# Mutating a nanobody against riboflavin kinase

The starting design was a 123-residue nanobody modelled against riboflavin kinase from Candidatus Thermoplasmatota, with its CDR3 loop lying across a target helix and a neighbouring strand. All structures and binding effects described here were computed, and none was measured.

Target sequence: MILEGVVVSGLGRGGHFLSIPHYRRLLSEITGFEPYPGTLNVLVGRDRALSAVLRGLRIPEAVVDGRTYGGAWLAPVEIVGNPEIPAWAILPDRSAHPDQLEIISDRNLRRALGLRDGDRILLRVKSI

Starting nanobody, numbered sequentially rather than by an antibody scheme: QVQLQESGGGLVQAGSSLRLACAATGSTFIINSMGWYRQAPGKQRGMVAIIRRSGKAKYADSVKGRFTISRDNAKNTVYLQMNSLKPEDTATYYCHAFQYTIIGGIVIVREYWGQGTQVTVSS

Predicted complex (target, then binder):
Amino acid sequence: MILEGVVVSGLGRGGHFLSIPHYRRLLSEITGFEPYPGTLNVLVGRDRALSAVLRGLRIPEAVVDGRTYGGAWLAPVEIVGNPEIPAWAILPDRSAHPDQLEIISDRNLRRALGLRDGDRILLRVKSI
Amino acid sequence: QVQLQESGGGLVQAGSSLRLACAATGSTFIINSMGWYRQAPGKQRGMVAIIRRSGKAKYADSVKGRFTISRDNAKNTVYLQMNSLKPEDTATYYCHAFQYTIIGGIVIVREYWGQGTQVTVSS
Repeated sequence: MILEGVVVSGLGRGGHFLSIPHYRRLLSEITGFEPYPGTLNVLVGRDRALSAVLRGLRIPEAVVDGRTYGGAWLAPVEIVGNPEIPAWAILPDRSAHPDQLEIISDRNLRRALGLRDGDRILLRVKSI
Repeated sequence: QVQLQESGGGLVQAGSSLRLACAATGSTFIINSMGWYRQAPGKQRGMVAIIRRSGKAKYADSVKGRFTISRDNAKNTVYLQMNSLKPEDTATYYCHAFQYTIIGGIVIVREYWGQGTQVTVSS
């Protein structure tokens, strides 16, 4: 499955899922890399965002120290043209923008790819 | 389910060495990371060292260069070699294990704690 998306701003709060130590540790173990503490937000539309991750992995909600944290769907992706850069798409349950995917990597993807808001990016959704 | 059994604690003089071990039993799934935390009276439990299944390790700044964590994946056992012990290393040392598995596309996370082993370092 190939997605075309538009790079958008996360209003400085991108990567909220990564800010939670429980999920950050889990993502580090699942992906095999230490996530850069920020996401590339990519507008793809709600139906395409959901279709991209529904066959991926489900992280259910969790209770950590008496607090309930929402879960997420996640899937590995290839950045078309840059297959060497590791990346995963995340769709958090409590996203304010369910038409966007949050892309994580071991590096700042905006900087590594020279991306700005409004730029187009192609992602190939990978099988687990 | 998974049980963690610590060993190797004790009372030693400053400058001495100790080796802690923690064996994990009862798991049918891979244990992704294992480690050691410590808690002194009146203090919060803090990370000492964590080691992934790959062997990649992380240490608290206060123990770098003095402590070495290692693991035997076949035995699901983690070790902490503690050299140049100081009185401030006195604490209860707790083994910790972090495990995830995937069942039907769902990630299941479990964490386990040992009962703790006392390390006391006298002047």

On the helix, binder F98 rested against target R25, L26 and E29, binder Y100 against target L26, E29 and I30, and binder V109 against target H22 and L26. Along the strand, binder G105 and V107 formed backbone hydrogen bonds with target R58. The V107 side chain bridged helix and strand, while binder I102 met target L57 and binder I106 met target R58 and P60. Salt bridges joined binder E111 to target R25 and binder R52, in CDR2, to target E34. R52 also hydrogen-bonded to target S28.

Each variant was made from the running best, initially this design, and compared with it.

## E111T

Computed binding went up sharply with E111T, which became the running best. The CDR3 glutamate had formed a salt bridge with target R25, whereas threonine lay against target D65 and hydrogen-bonded to it. Binder H96 also gained a hydrogen bond to D65, and binder Y100 one to the backbone of target E29. A small, neutral hydroxyl group probably suited the neighbourhood of an aspartate better than another negative charge did.

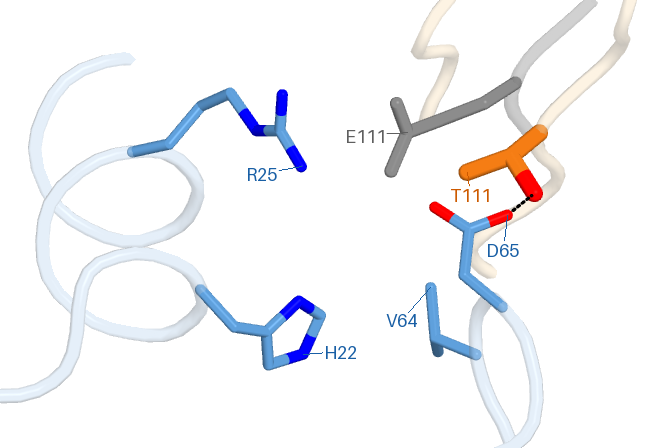
E111T near target H22, R25, V64 and D65, with the old side chain gray, the new one orange and target residues blue. In every panel, a dashed line is a polar contact in that particular model; some don't hold up in repeat predictions, and the text doesn't count them.

## G105R

G105R scored about level with the running best and was not kept. Arginine preserved glycine's backbone bond to target R58, added hydrogen bonds to the backbone of target R55 and G56, and lay along target R55 to L57. This CDR3 position apparently had room for a long side chain, but the extra contacts brought no predicted benefit.

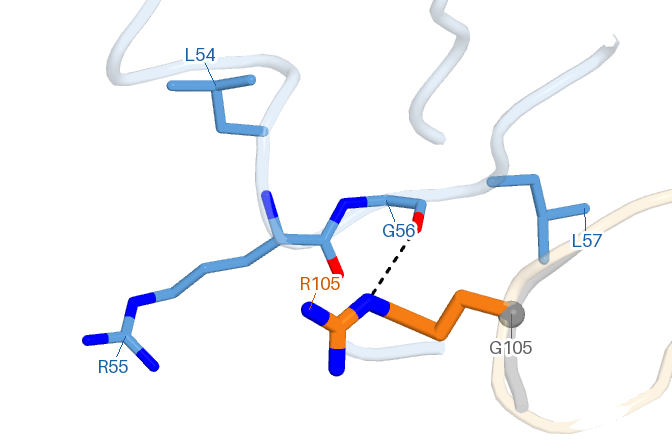
G105R beside target L54, R55, G56 and L57.

## F98L + I106T

F98L + I106T scored far below the running best. Binder F98 had covered target R25 and L26, and binder I106 had rested on target P60. The variant could not be placed reliably, so its new contacts were unknown. Both mutations removed nonpolar surface from CDR3, but their effects could not be separated.

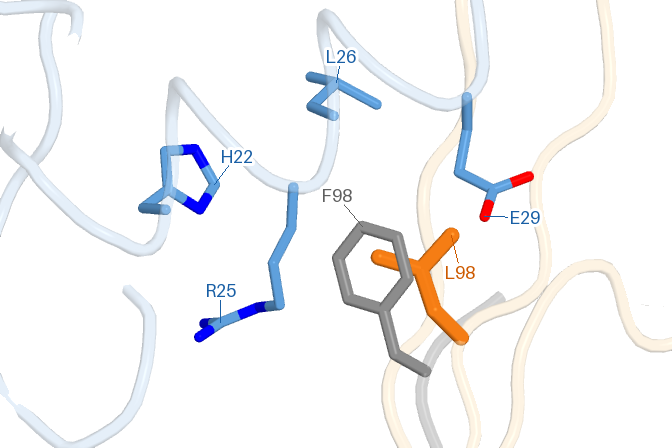
F98L with target H22, R25, L26 and E29.

## N32W + I106M

Computed binding fell steeply with N32W + I106M. In CDR1, asparagine had leaned on target E29, which the much larger tryptophan only grazed. Methionine at binder position 106 met target R58 instead of P60. The whole nanobody also sat differently, so these local changes may not account for the loss.

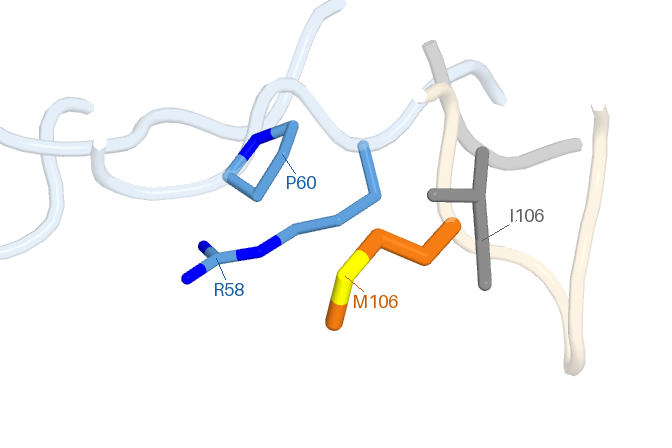
I106M near target R58 and P60.

## S33D + Y100N

S33D + Y100N was expected to reduce affinity greatly, and its binding geometry was uncertain. Binder S33 had lain at the fringe of target R25 and E29, while the ring of binder Y100 had covered target L26, E29 and I30. Aspartate may have been repelled by E29, and asparagine offered little to a nonpolar patch. Either could have been responsible.

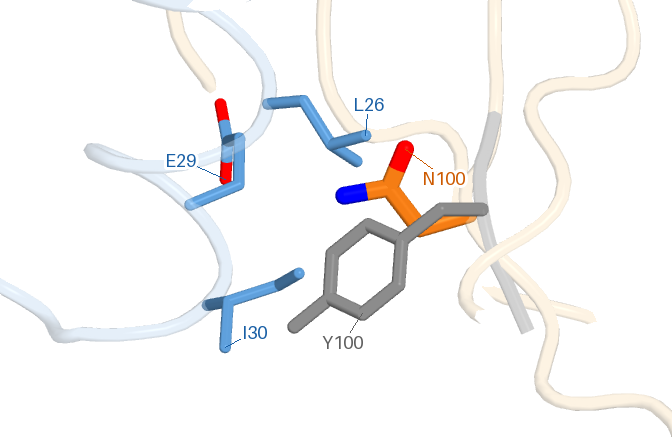
Y100N near target L26, E29 and I30, with the variant laid onto the earlier design's pose.

## N32F + T111G

With N32F + T111G, computed binding went down by a large margin. Phenylalanine did not maintain asparagine's contact with target E29. Glycine, lacking threonine's hydroxyl, gave up the bond to target D65 and merely brushed target V64. Binder R52 also lost its polar links to target S28 and E34. New contacts, including a salt bridge from binder K58 to target E34, evidently did not compensate.

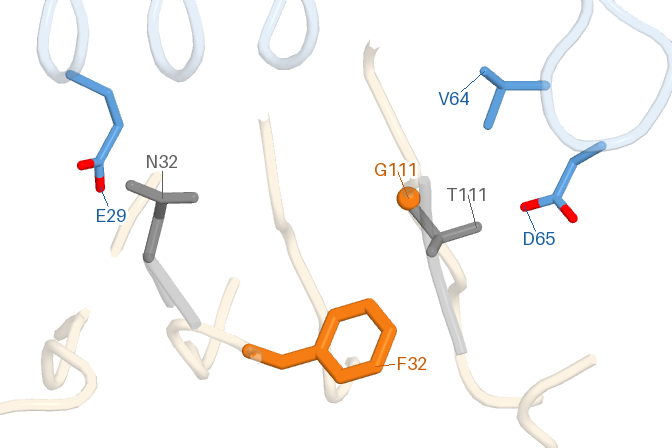
T111G and N32F with target E29, V64 and D65.

## R52H + G105P

R52H + G105P scored below the running best. Histidine hydrogen-bonded to target E29, replacing arginine's hydrogen bond to target S28 and salt bridge with target E34. Proline retained the backbone bond to target R58, although binder Y100 lost touch with target I30. Histidine's shorter reach or proline's stiffening of CDR3 could each have contributed.

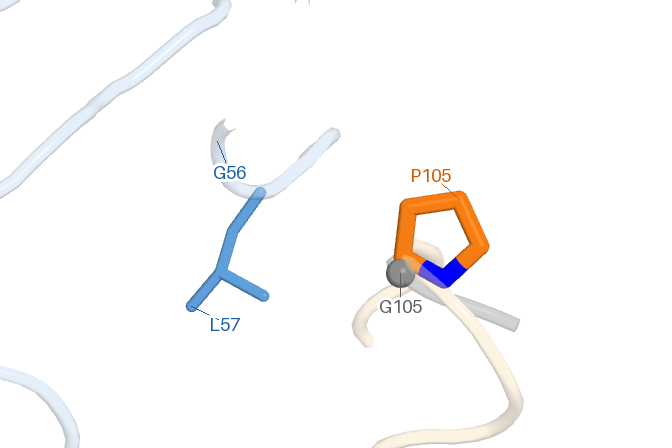
G105P next to target G56 and L57.

## F98L

On its own, F98L was expected to reduce affinity sharply. Leucine touched target E29 in place of R25 and L26, and binder V109 came away from target H22 and V64. A flat aromatic ring can cover both an arginine and an adjacent leucine, which a smaller, branched side chain seemingly could not. This mutation may therefore explain much of the loss with F98L + I106T.

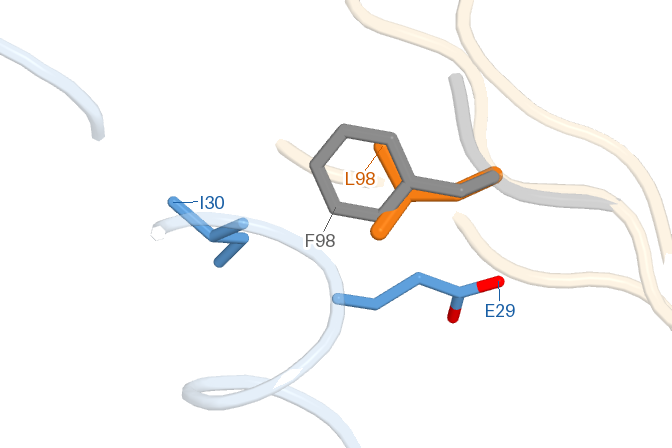
F98L near target E29 and I30, with the old binder laid onto the new pose.

## F98M + I102L

Computed binding dropped heavily for F98M + I102L, and no dependable pose emerged. The mutations removed the ring over target R25 and L26 and reshaped the side chain against target L57. Both replacements were hydrophobic, which suggested that shape mattered as well, although neither was tested alone.

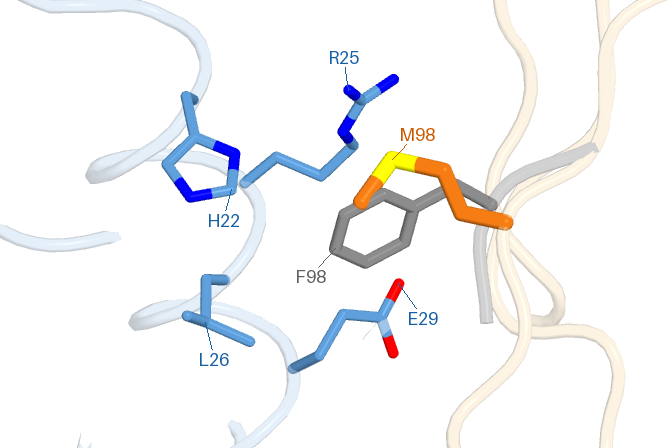
F98M near target H22, R25, L26 and E29, with the variant laid onto the earlier design's pose.

## I106T + T111E

I106T + T111E scored far below the running best. Threonine at binder position 106 still reached target P60 and added R58. The restored glutamate found no lasting partner, and the hydrogen bonds from binder positions 111 and 96 to target D65 disappeared. This agreed with the earlier benefit of E111T, though I106T may have added to the loss.

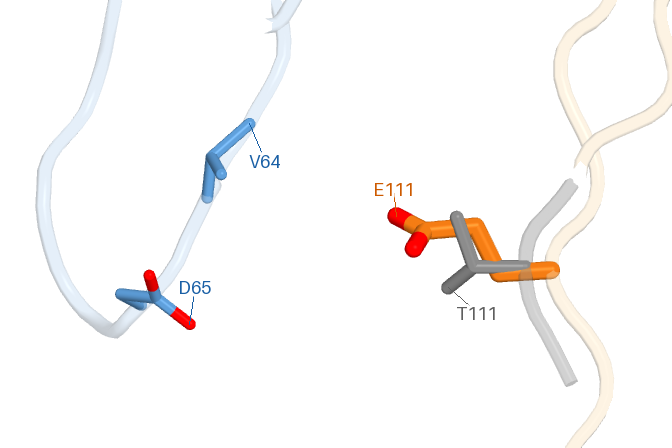
T111E beside target V64 and D65.

## I50F + V109A

I50F + V109A was expected to enhance affinity and was carried forward as the running best. In CDR2, isoleucine had scarcely reached target R25, whereas phenylalanine lay against both R25 and E34. Alanine kept valine's contact with target L26 but gave up H22 and V64. Binder Y37 gained contact with target P21, H96 with target R25 and F98 with target E29, and binder T111 now hydrogen-bonded to target H22.

The gain came despite the loss of several polar links, including the salt bridge from binder R52 to target E34. The new ring may have filled a gap while the smaller alanine let the helix settle, but neither mutation could be credited separately.

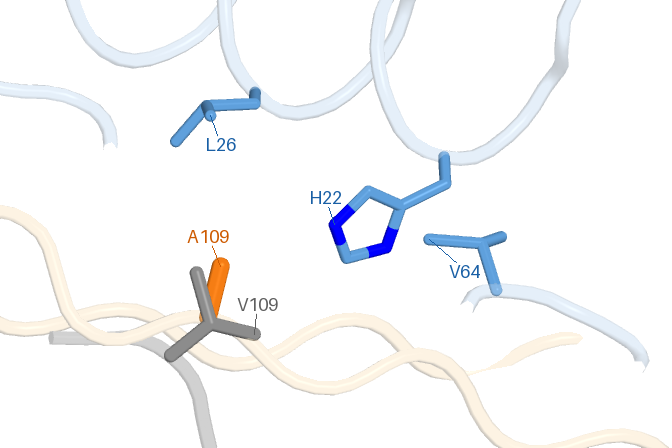
V109A with target H22, L26 and V64.

## F98L + V107I

Computed binding went down with F98L + V107I, and the nanobody adopted another pose. Leucine met target E29 and I30, abandoning R25 and L26. Isoleucine kept the backbone bond to target R58 but contacted target L57 and I128 instead of valine's site between helix and strand. The earlier result for F98L alone made it the likelier cause.

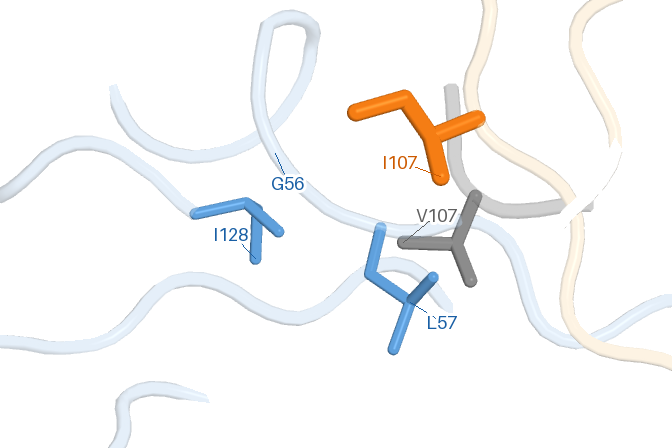
V107I near target G56, L57 and I128, with the old binder laid onto the new pose.

## I106M

I106M alone scored far below the running best. Methionine kept isoleucine's contact with target P60 and added R58, yet binder Y37 left target P21 and binder T111 left target H22. The local contacts did not explain so large a loss. One possibility is that isoleucine, branched close to the backbone, held CDR3 in shape better than flexible methionine.

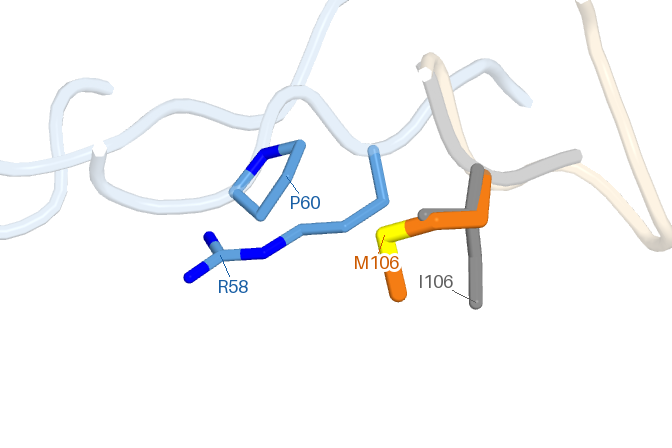
I106M against target R58 and P60.

## V107I

V107I left computed binding essentially unchanged and was not adopted. Isoleucine retained the backbone bond to target R58 and the contacts with target L26 and I30, exchanging I59 for L57. Binder Y100 and A109 lost contact with target L26. The site seemed to accept an extra carbon without rewarding it, which again implicated F98L in the F98L + V107I result.

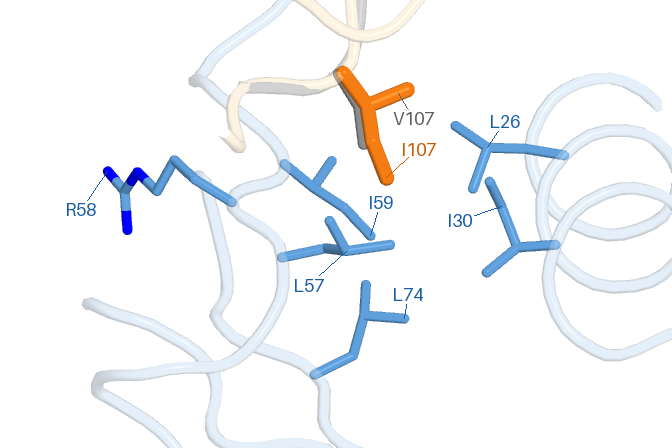
V107I among target L26, I30, L57, R58, I59 and L74.

## R52S + G105A

A large reduction in affinity was predicted for R52S + G105A. Arginine had hydrogen-bonded to target S28, including its backbone, but the short serine made no persistent contact. Alanine preserved the backbone bond to target R58. Since binder position 105 had tolerated arginine earlier, R52S was the more plausible cause, though it was not isolated.

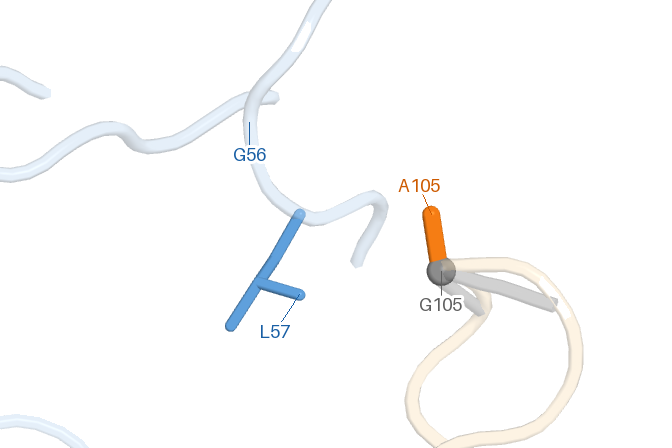
G105A beside target G56 and L57.

## T28K

Computed binding went down markedly with T28K. Neither threonine nor lysine at this binder CDR1 position engaged the target consistently, so direct contacts offered no explanation. Elsewhere, binder S33 and K58 gained polar links to target E29 and E34, respectively, while binder Y37, H96 and T111 lost interactions with target P21, R25 and H22. The effect may have been indirect.

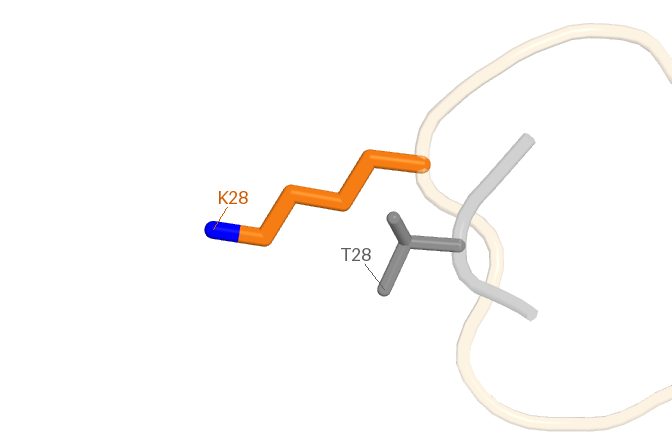
T28K, with no target residue close enough to be drawn.

## What the predictions favor against this target

The best design overall carried I50F + V109A + E111T. It scored far above the start, and its interface was modelled with confidence.

Final nanobody: QVQLQESGGGLVQAGSSLRLACAATGSTFIINSMGWYRQAPGKQRGMVAFIRRSGKAKYADSVKGRFTISRDNAKNTVYLQMNSLKPEDTATYYCHAFQYTIIGGIVIARTYWGQGTQVTVSS

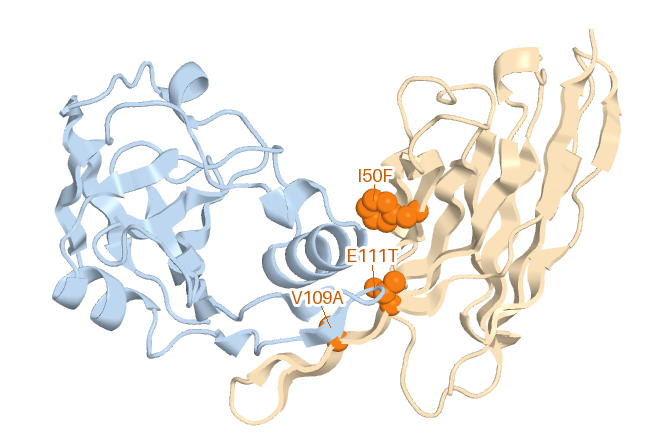
The whole final complex, with the target pale blue, the binder pale orange and the side chains that differ from the start as orange spheres.

The predictions favored aromatic cover for the target helix. The clearest case was binder F98 over target R25, L26 and E29, with weaker evidence, from paired mutations, for Y100 beside it. Binder F50, against target R25 and E34, was favored together with a small alanine at 109. At binder position 111, near target H22 and D65, neutral threonine was preferred to glutamate, and at 52 a long arginine reaching target S28 appeared worth keeping.

Along the target strand, the favored arrangement had backbone hydrogen bonds from binder positions 105 and 107 to target R58, isoleucine at 106 against target P60, and valine or isoleucine at 107. Position 105 accepted glycine or arginine.

The changes to avoid, by these predictions, were leucine at binder position 98, methionine at 106, glutamate at 111 and lysine at 28. Bulky aromatics at 32 and shorter side chains at 52 or 100 were also suspect, though they were tested only alongside other mutations.